# Side-chain swaps in a nanobody modelled against a Providencia excisionase

A helical surface that mixes glutamates and lysines with leucines and a tyrosine poses a chemical problem: a binder must cover the nonpolar parts while accommodating the charges between them. Here that surface belonged to an excisionase from Providencia, and the binder was a nanobody (VHH).

Target sequence: MTLDNAYMTTKDVCEHLRISSRTLDRRRKRAVLPFPEPDCSYQGSENRWFKYKVLEWQTKDSELSKASRK

Starting nanobody: QVQLVETGGGLVQAGGSLRLSCAASGNTSGIIMMGWYRQAPGKQRELVAAILYQGLTAYADSVQGRFTISRDNAKNAVYLQMNSLTPEDTAVYFCNAKSLDRGRRPAFYDYWGQGTQVTVSS

Co-folded model of the target and the binder:
């Protein structure tokens, strides 16, 4: 049990990535490197992701964008 | 192709410490992150620790405060210092590297070592 391993809500993710919730939704549906599925998702409740998965995705997205820009 | 070689596993008494090492060789220029995962018998492989974008670190809840991941960029190596070990830490520990292949079609790959056994006796 560790109180420091934070889940990120949709709001937290959007603030972290500096994007809108609509942009996040598009990235979740993206064919190439979609934003990961939530780690905790209850019917009728807010989605939550482990911070590690958000950071991992962010790293991959950044590196992919560099490769695409040539 | 990236090859990962783990060292440092073994048998240790509860309360003890071990230091795992993982050296990457081959085409390492594409590596964007490295980390450690573990798998105990009958359980799924789980993240233990990772070094991410610009050296940010992440830890599983169960090891926070006891384990420390570090990186030696000159050697393409990562280390896991494991302190205050308990029998629940007993597992095969796997080194992982994630890379982006920037060839004709960019793609992400995971590379895994063979694993090193860590056994913590009570």
């Amino acid at each position: 049990m560790t109180l420091d391993n934070a889940y990120m809500t949709t709001k937290d993710v959007c603030e972290h990535l500096r994007i809108s919730s609509r942009t996040l939704d598009r990235r979740r549906k993206r064919a190439v490197l979609p934003f990961p599925e939530p780690d905790c998702s209850y019917q009728g409740s807010e989605n939550r992701w482990f911070k590690y998965k958000v950071l991992e995705w962010q790293t991959k997205d950044s590196e992919l964008s560099k490769a695409s820009r040539k | 192709q990236v090859q990962l070689v783990e060292t440092g596993g073994g048998l240790v008494q509860a309360g003890g410490s071990l230091r795992l090492s993982c050296a990457a060789s081959g085409n390492t220029s594409g590596i964007i992150m490295m980390g450690w995962y573990r798998q105990a018998p009958g359980k799924q492989r789980e993240l233990v620790a990772a070094i991410l974008y610009q050296g940010l670190t992440a830890y599983a809840d169960s090891v926070q405060g006891r384990f420390t991941i570090s990186r030696d960029n000159a050697k393409n190596a990562v280390y896991l210092q494991m302190n205050s070990l308990t029998p629940e830490d007993t597992a095969v520990y796997f080194c992982n590297a994630k890379s982006l292949d920037r060839g004709r079609r960019p793609a992400f790959y995971d590379y895994w070592g063979q694993g090193t056994q860590v056994t913590v006796s009570s």

All structures and effects on binding were computed, and none was measured. Numbering runs sequentially along each chain rather than by an antibody scheme. Every swap was in the nanobody, and each variant was built on and compared with the baseline, the best design up to that point.

## 1. Y53L

Y53, in CDR2, rested against target T59. Leucine was predicted to be harmless, and the baseline stayed. L53 met target E63 instead, while nanobody L56 reached target M1, so the aromatic ring appeared dispensable.

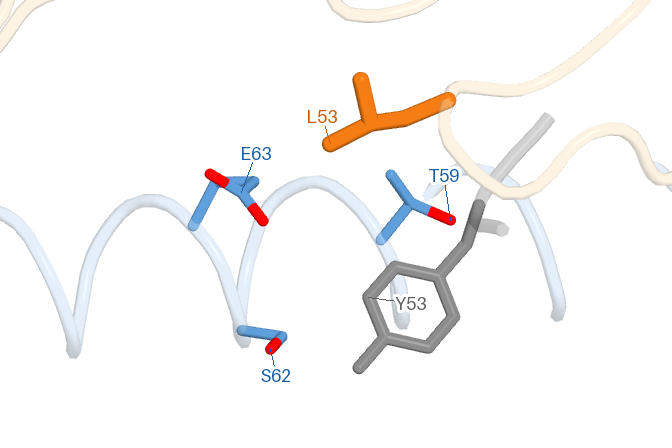
Y53L with target T59, S62 and E63; close-ups show the old side chain in gray, the new in orange and target residues in blue. Throughout, dashed lines are the polar contacts of just the one model drawn; some don't hold up in repeat predictions, and the text doesn't count them.

## 2. M33V, K98L and R102K

M33 in CDR1 contacted target E56 and T59, while CDR3's K98 and R102 formed salt bridges with target E56 and E63, respectively. The variant ranked about level and was not kept. V33 grazed target Y52 and T59, L98 lay against E56 and K60, and K102 only brushed A67. Both salt bridges were gone, suggesting that they contributed little or that leucine's packing compensated.

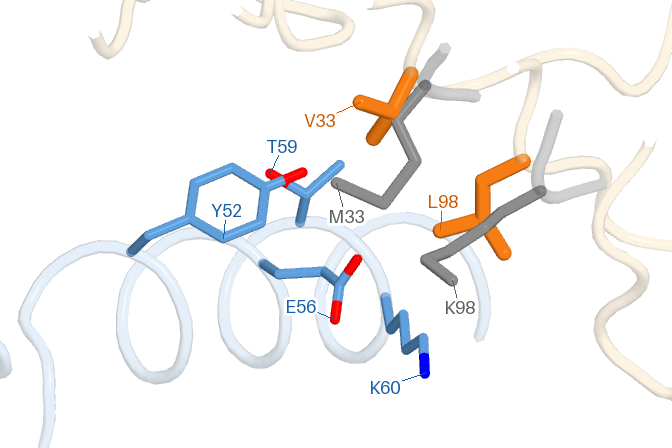
K98L and M33V with target Y52, E56, T59 and K60.

## 3. I32R

CDR1's I32 lay against target K60 and E63. With arginine, the design ranked lower and could not be placed reliably. Although arginine might pair with E63, it may have been too long or too close to K60's positive charge.

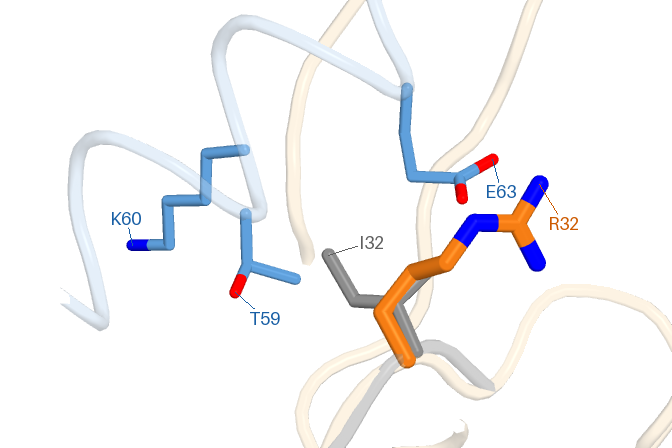
I32R overlaid on the baseline pose, with target T59, K60 and E63.

## 4. Y53K

Lysine replaced the tyrosine that touched target T59. Predicted binding hardly moved, leaving the baseline in place. K53 lay along target E63 and formed a salt bridge with it, whose benefit may have been offset by the cost of shedding water.

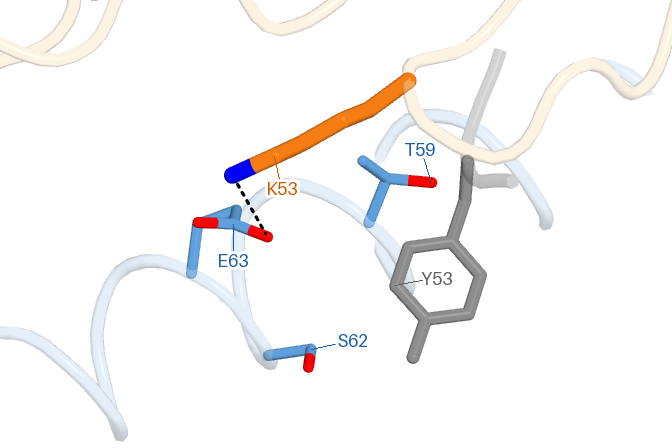
Y53K with target T59, S62 and E63.

## 5. L52D, Y53R and L100R

Charges replaced CDR2's L52 and Y53, which touched target L55 and T59, and CDR3's L100, which touched target E63 and L64. The combination was computed to be unfavorable and gave no dependable model of the complex. Charges beside the target's leucines were a plausible cause, but no swap could be singled out.

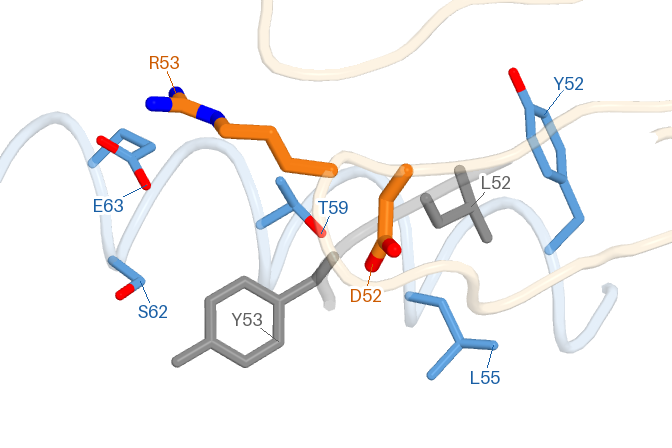
L52D and Y53R overlaid on the baseline pose, with target Y52, L55, T59, S62 and E63.

## 6. M33I

M33, against target E56 and T59, became isoleucine. The swap was predicted to strengthen binding and entered the baseline. I33 kept the same partners, so the contacts did not explain the gain; a stiffer, branched side chain may have filled the space with less loss of freedom.

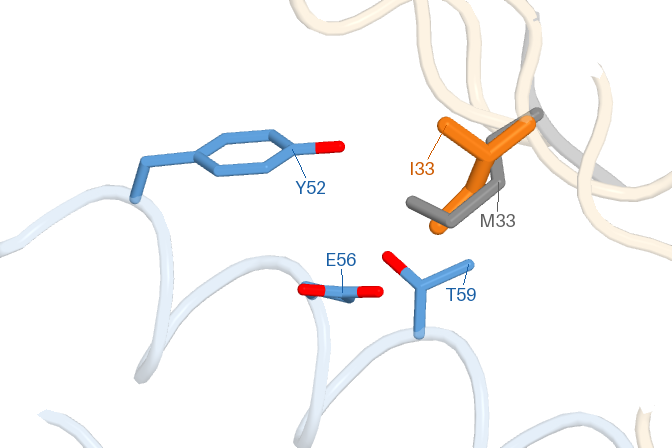
M33I with target Y52, E56 and T59.

## 7. L52T, Y53L and L56M

Within CDR2, L52 touched target L55, Y53 now touched target T59 and E63, and L56 had no consistent partner. This variant came out ahead in the prediction, and all three swaps were carried forward.

T52 only skimmed target L55 and T59, L53 met E63, and M56 took over the packing against L55. Nanobody I32 also reached target T59, and the backbone of nanobody T57 hydrogen-bonded to target K51. The loop may have seated better as a whole, though no single swap could be credited.

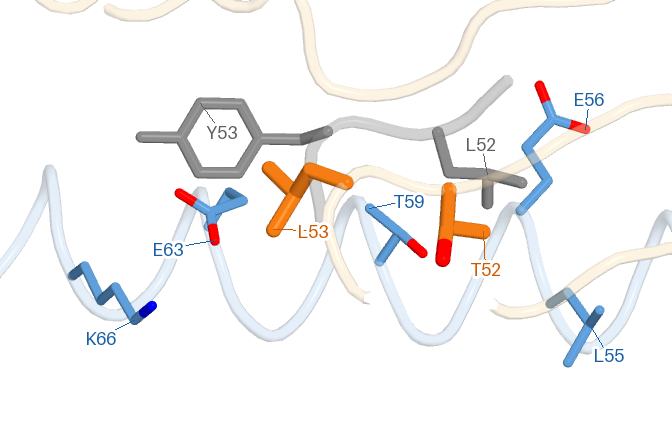
L52T and Y53L with target L55, E56, T59, E63 and K66.

## 8. P106L

P106 in CDR3 sat against target L64. Leucine was predicted to weaken binding greatly. L106 touched target L64 and A67, but nanobody L53, L100 and R102 lost their contacts with target E63, L64 and A67, respectively. Proline's compact, rigid ring probably helped keep the interface aligned.

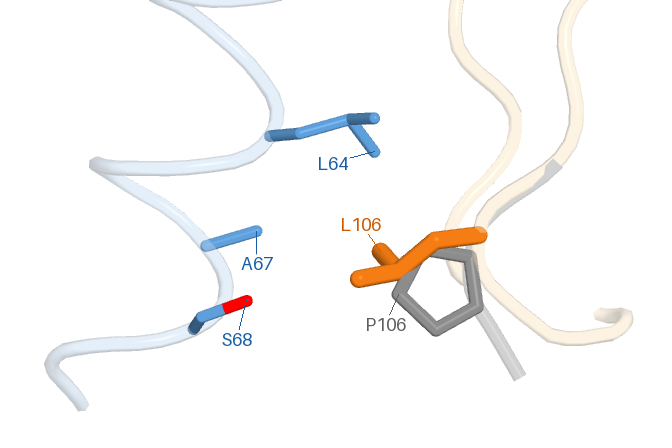
P106L with target L64, A67 and S68.

## 9. T52P

T52 made only glancing contact with target L55 and T59. The proline variant ranked lower. P52 pressed against T59, but nanobody I32, A50 and L53 parted from target T59, Y52 and E63, respectively. Constraining the backbone here may have displaced the surrounding residues.

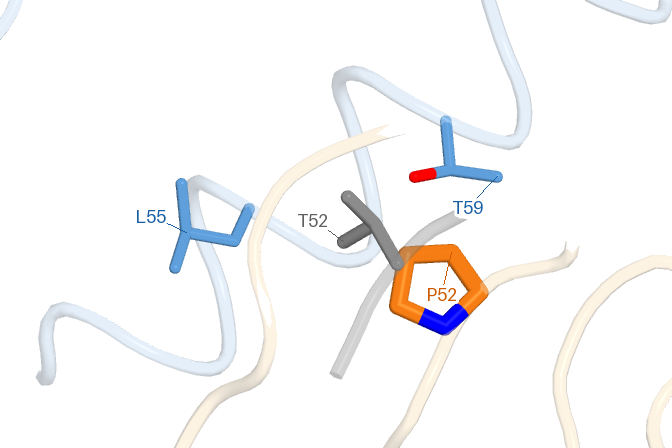
T52P with target L55 and T59.

## 10. L53A

L53, which lay against target E63, was shortened to alanine. This was computed to be unfavorable. A53 had no lasting contact, suggesting that the position needed enough length to reach the helix, as tyrosine, leucine and lysine all had.

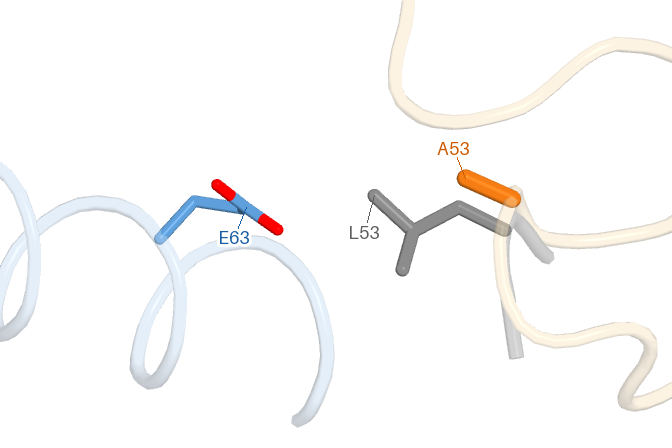
L53A with target E63.

## 11. A58L

A58 in CDR2 sat against target Y52. With leucine, the design fell far behind in the prediction, and its placement was uncertain. The space beside the tyrosine ring probably had room for little more than a methyl group.

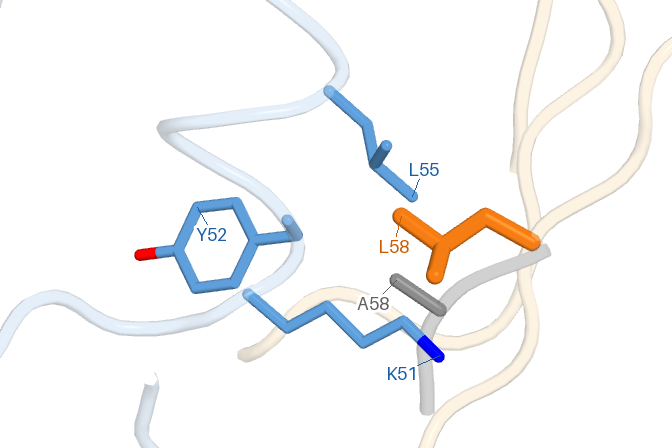
A58L with target K51, Y52 and L55.

## 12. L100P

CDR3's L100 spanned target E63 and L64. Proline was predicted to be very harmful, and no trustworthy binding geometry emerged. It would both shorten the nonpolar reach and restrict the loop's backbone, either of which could have been responsible.

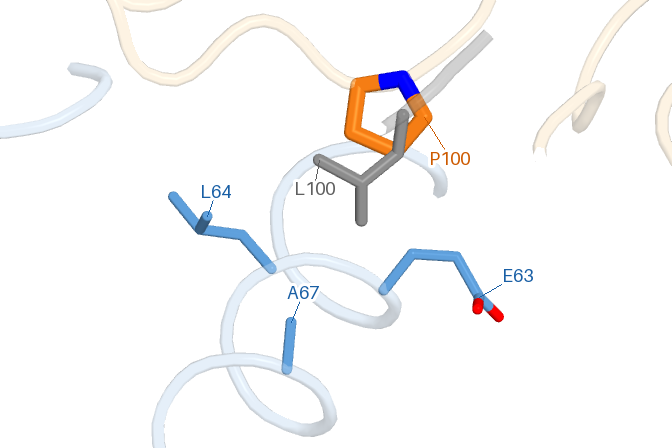
L100P overlaid on the baseline pose, with target E63, L64 and A67.

## 13. F108L

F108 in CDR3 covered target K60 and L64. The leucine variant ranked far lower and lacked a reliable pose. Nonpolar character alone seemed insufficient: a broad, flat ring may have been needed to cover both L64 and the hydrocarbon stem of K60.

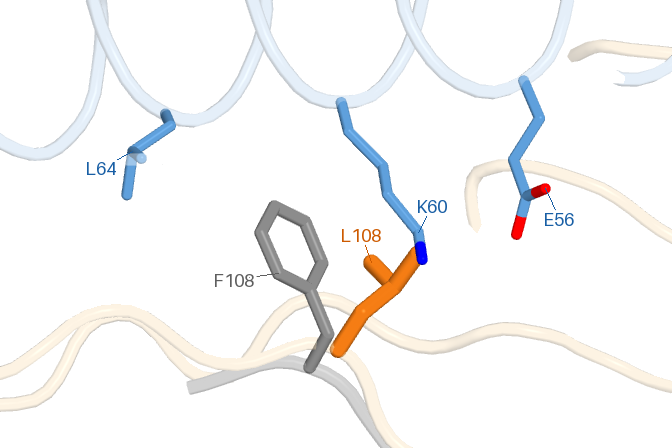
F108L overlaid on the baseline pose, with target E56, K60 and L64.

## 14. I33S

I33 contacted target E56 and T59. Serine was computed to be strongly unfavorable, leaving the arrangement of the complex uncertain. Small and polar, it probably failed to supply the nonpolar bulk that methionine, valine and isoleucine offered.

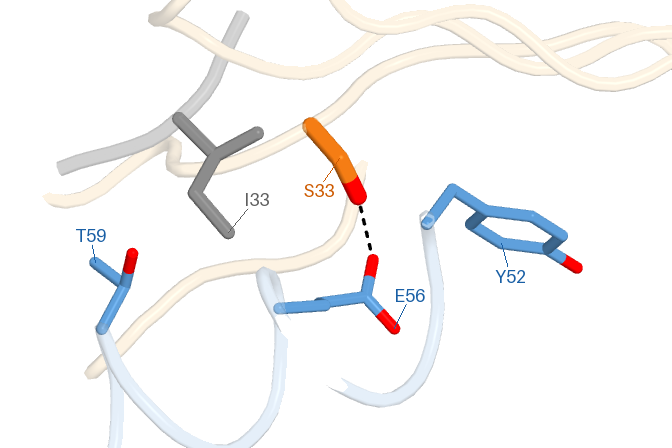
I33S with target Y52, E56 and T59.

## 15. Q54Y

Q54 in CDR2 had no regular contact with the target. The tyrosine variant ranked higher and became the baseline. Y54 lay against target T59 and S62 and hydrogen-bonded to E63. A ring tipped with a hydroxyl likely suited this polar stretch by covering surface while giving the glutamate a partner.

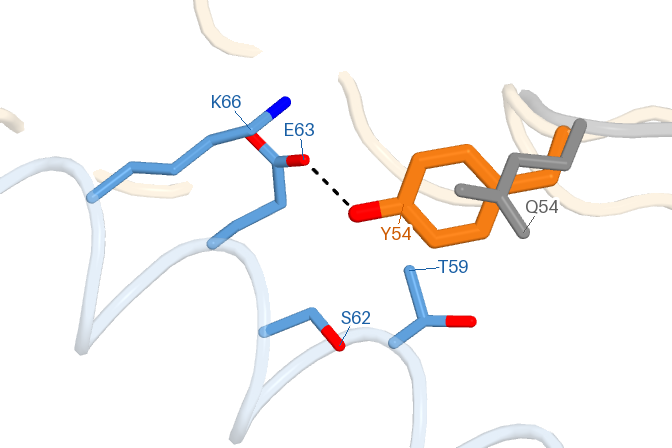
Q54Y with target T59, S62, E63 and K66.

## 16. L53V, T57V and L100V

Valine replaced L53, which touched target E63; T57, whose backbone bonded to target K51; and L100, which touched target E63 and L64. Together the swaps were predicted to weaken binding. V57 preserved the backbone hydrogen bond, but V53 and V100 merely grazed E63. Lost reach was the likely cause, although the effects were not separated.

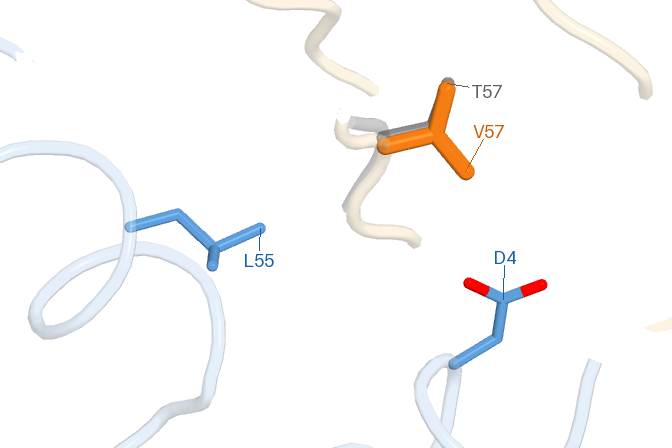
T57V with target D4 and L55.

## 17. I32A, A50G and Y59R

I32 touched target T59, K60 and E63, CDR2's A50 touched target Y52, and CDR2's Y59 had no persistent partner. The variant came out behind in the prediction.

R59 formed a salt bridge with target D4, but A32 and G50 kept only faint contacts. Nanobody I33 reached target Y52, and Y54 traded packing on target S62 for a hydrogen bond to it. L100 and P106 both left target L64, with P106 shifting to A67. The lost packing apparently outweighed the new contacts.

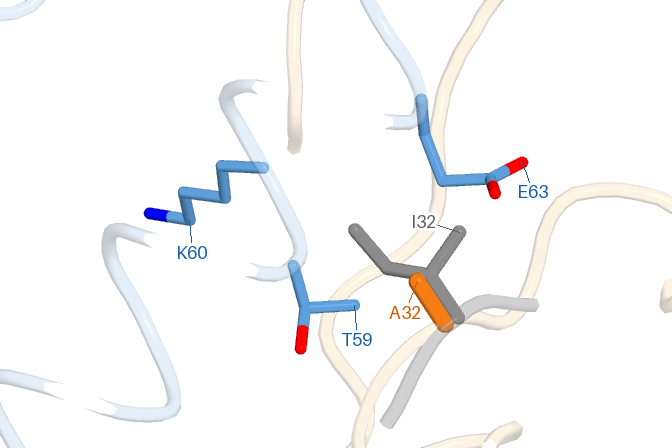
I32A with target T59, K60 and E63.

## 18. T57K

T57 in CDR2 hydrogen-bonded through its backbone to target K51. Lysine was computed to be roughly neutral and was not adopted. K57 only brushed target K51 and L55, and the hydrogen bond was absent, suggesting that this bond was not essential.

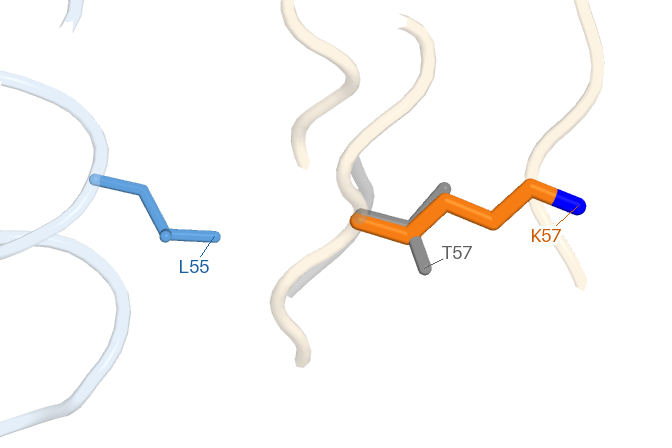
T57K with target L55.

## 19. A107E

A107 in CDR3 made no sustained contact with the target. Glutamate was predicted to be severely harmful, and the nanobody could not be positioned with confidence. Direct contacts offered no explanation; the charge or added bulk may have disturbed the loop between nanobody P106 and F108.

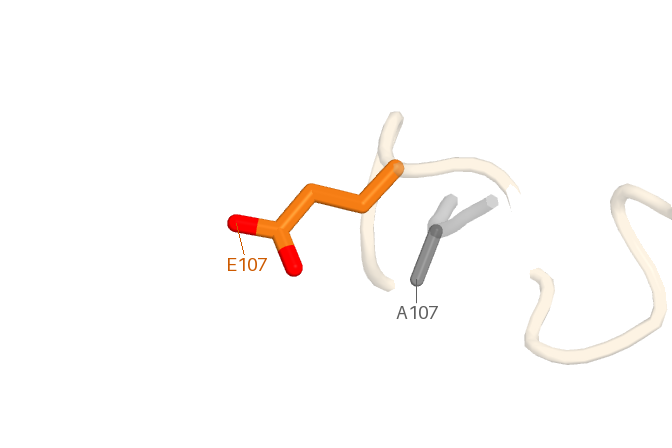
A107E overlaid on the baseline pose, with no target residue close enough to be drawn.

## The best design and what the target favored

Variant 15 was the best overall, carrying M33I, L52T, Y53L, Q54Y and L56M. It ranked far higher than the starting nanobody, and its predicted interface was moderately confident.

Final nanobody: QVQLVETGGGLVQAGGSLRLSCAASGNTSGIIIMGWYRQAPGKQRELVAAITLYGMTAYADSVQGRFTISRDNAKNAVYLQMNSLTPEDTAVYFCNAKSLDRGRRPAFYDYWGQGTQVTVSS

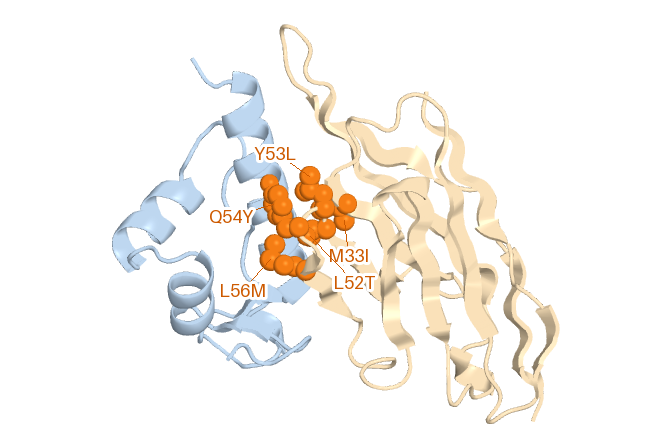
The final complex, with the target in pale blue, the nanobody in pale orange and side chains that differ from the start as orange spheres.

The predictions favored closely fitted nonpolar side chains along the target's helix, even beside its charges. In CDR1, I32 and I33 covered target E56, T59, K60 and E63. In CDR3, the long L100, rigid P106 and aromatic F108 gathered around target L64. Target Y52 was met by framework L47 and the small A50 and A58. Elsewhere in CDR2, the predictions favored a long side chain at 53, a hydrogen-bonding tyrosine at 54 and, as part of a joint change, T52 with M56 against target L55.

Salt bridges from K98 and R102 remained but seemed replaceable, and no variant that added a charge ranked higher. The predictions argued against arginine at nanobody position 32, a small polar residue at 33, proline at 52 or 100, alanine at 53, extra bulk at 58, glutamate at 107, and leucine in place of the rings at 106 or 108.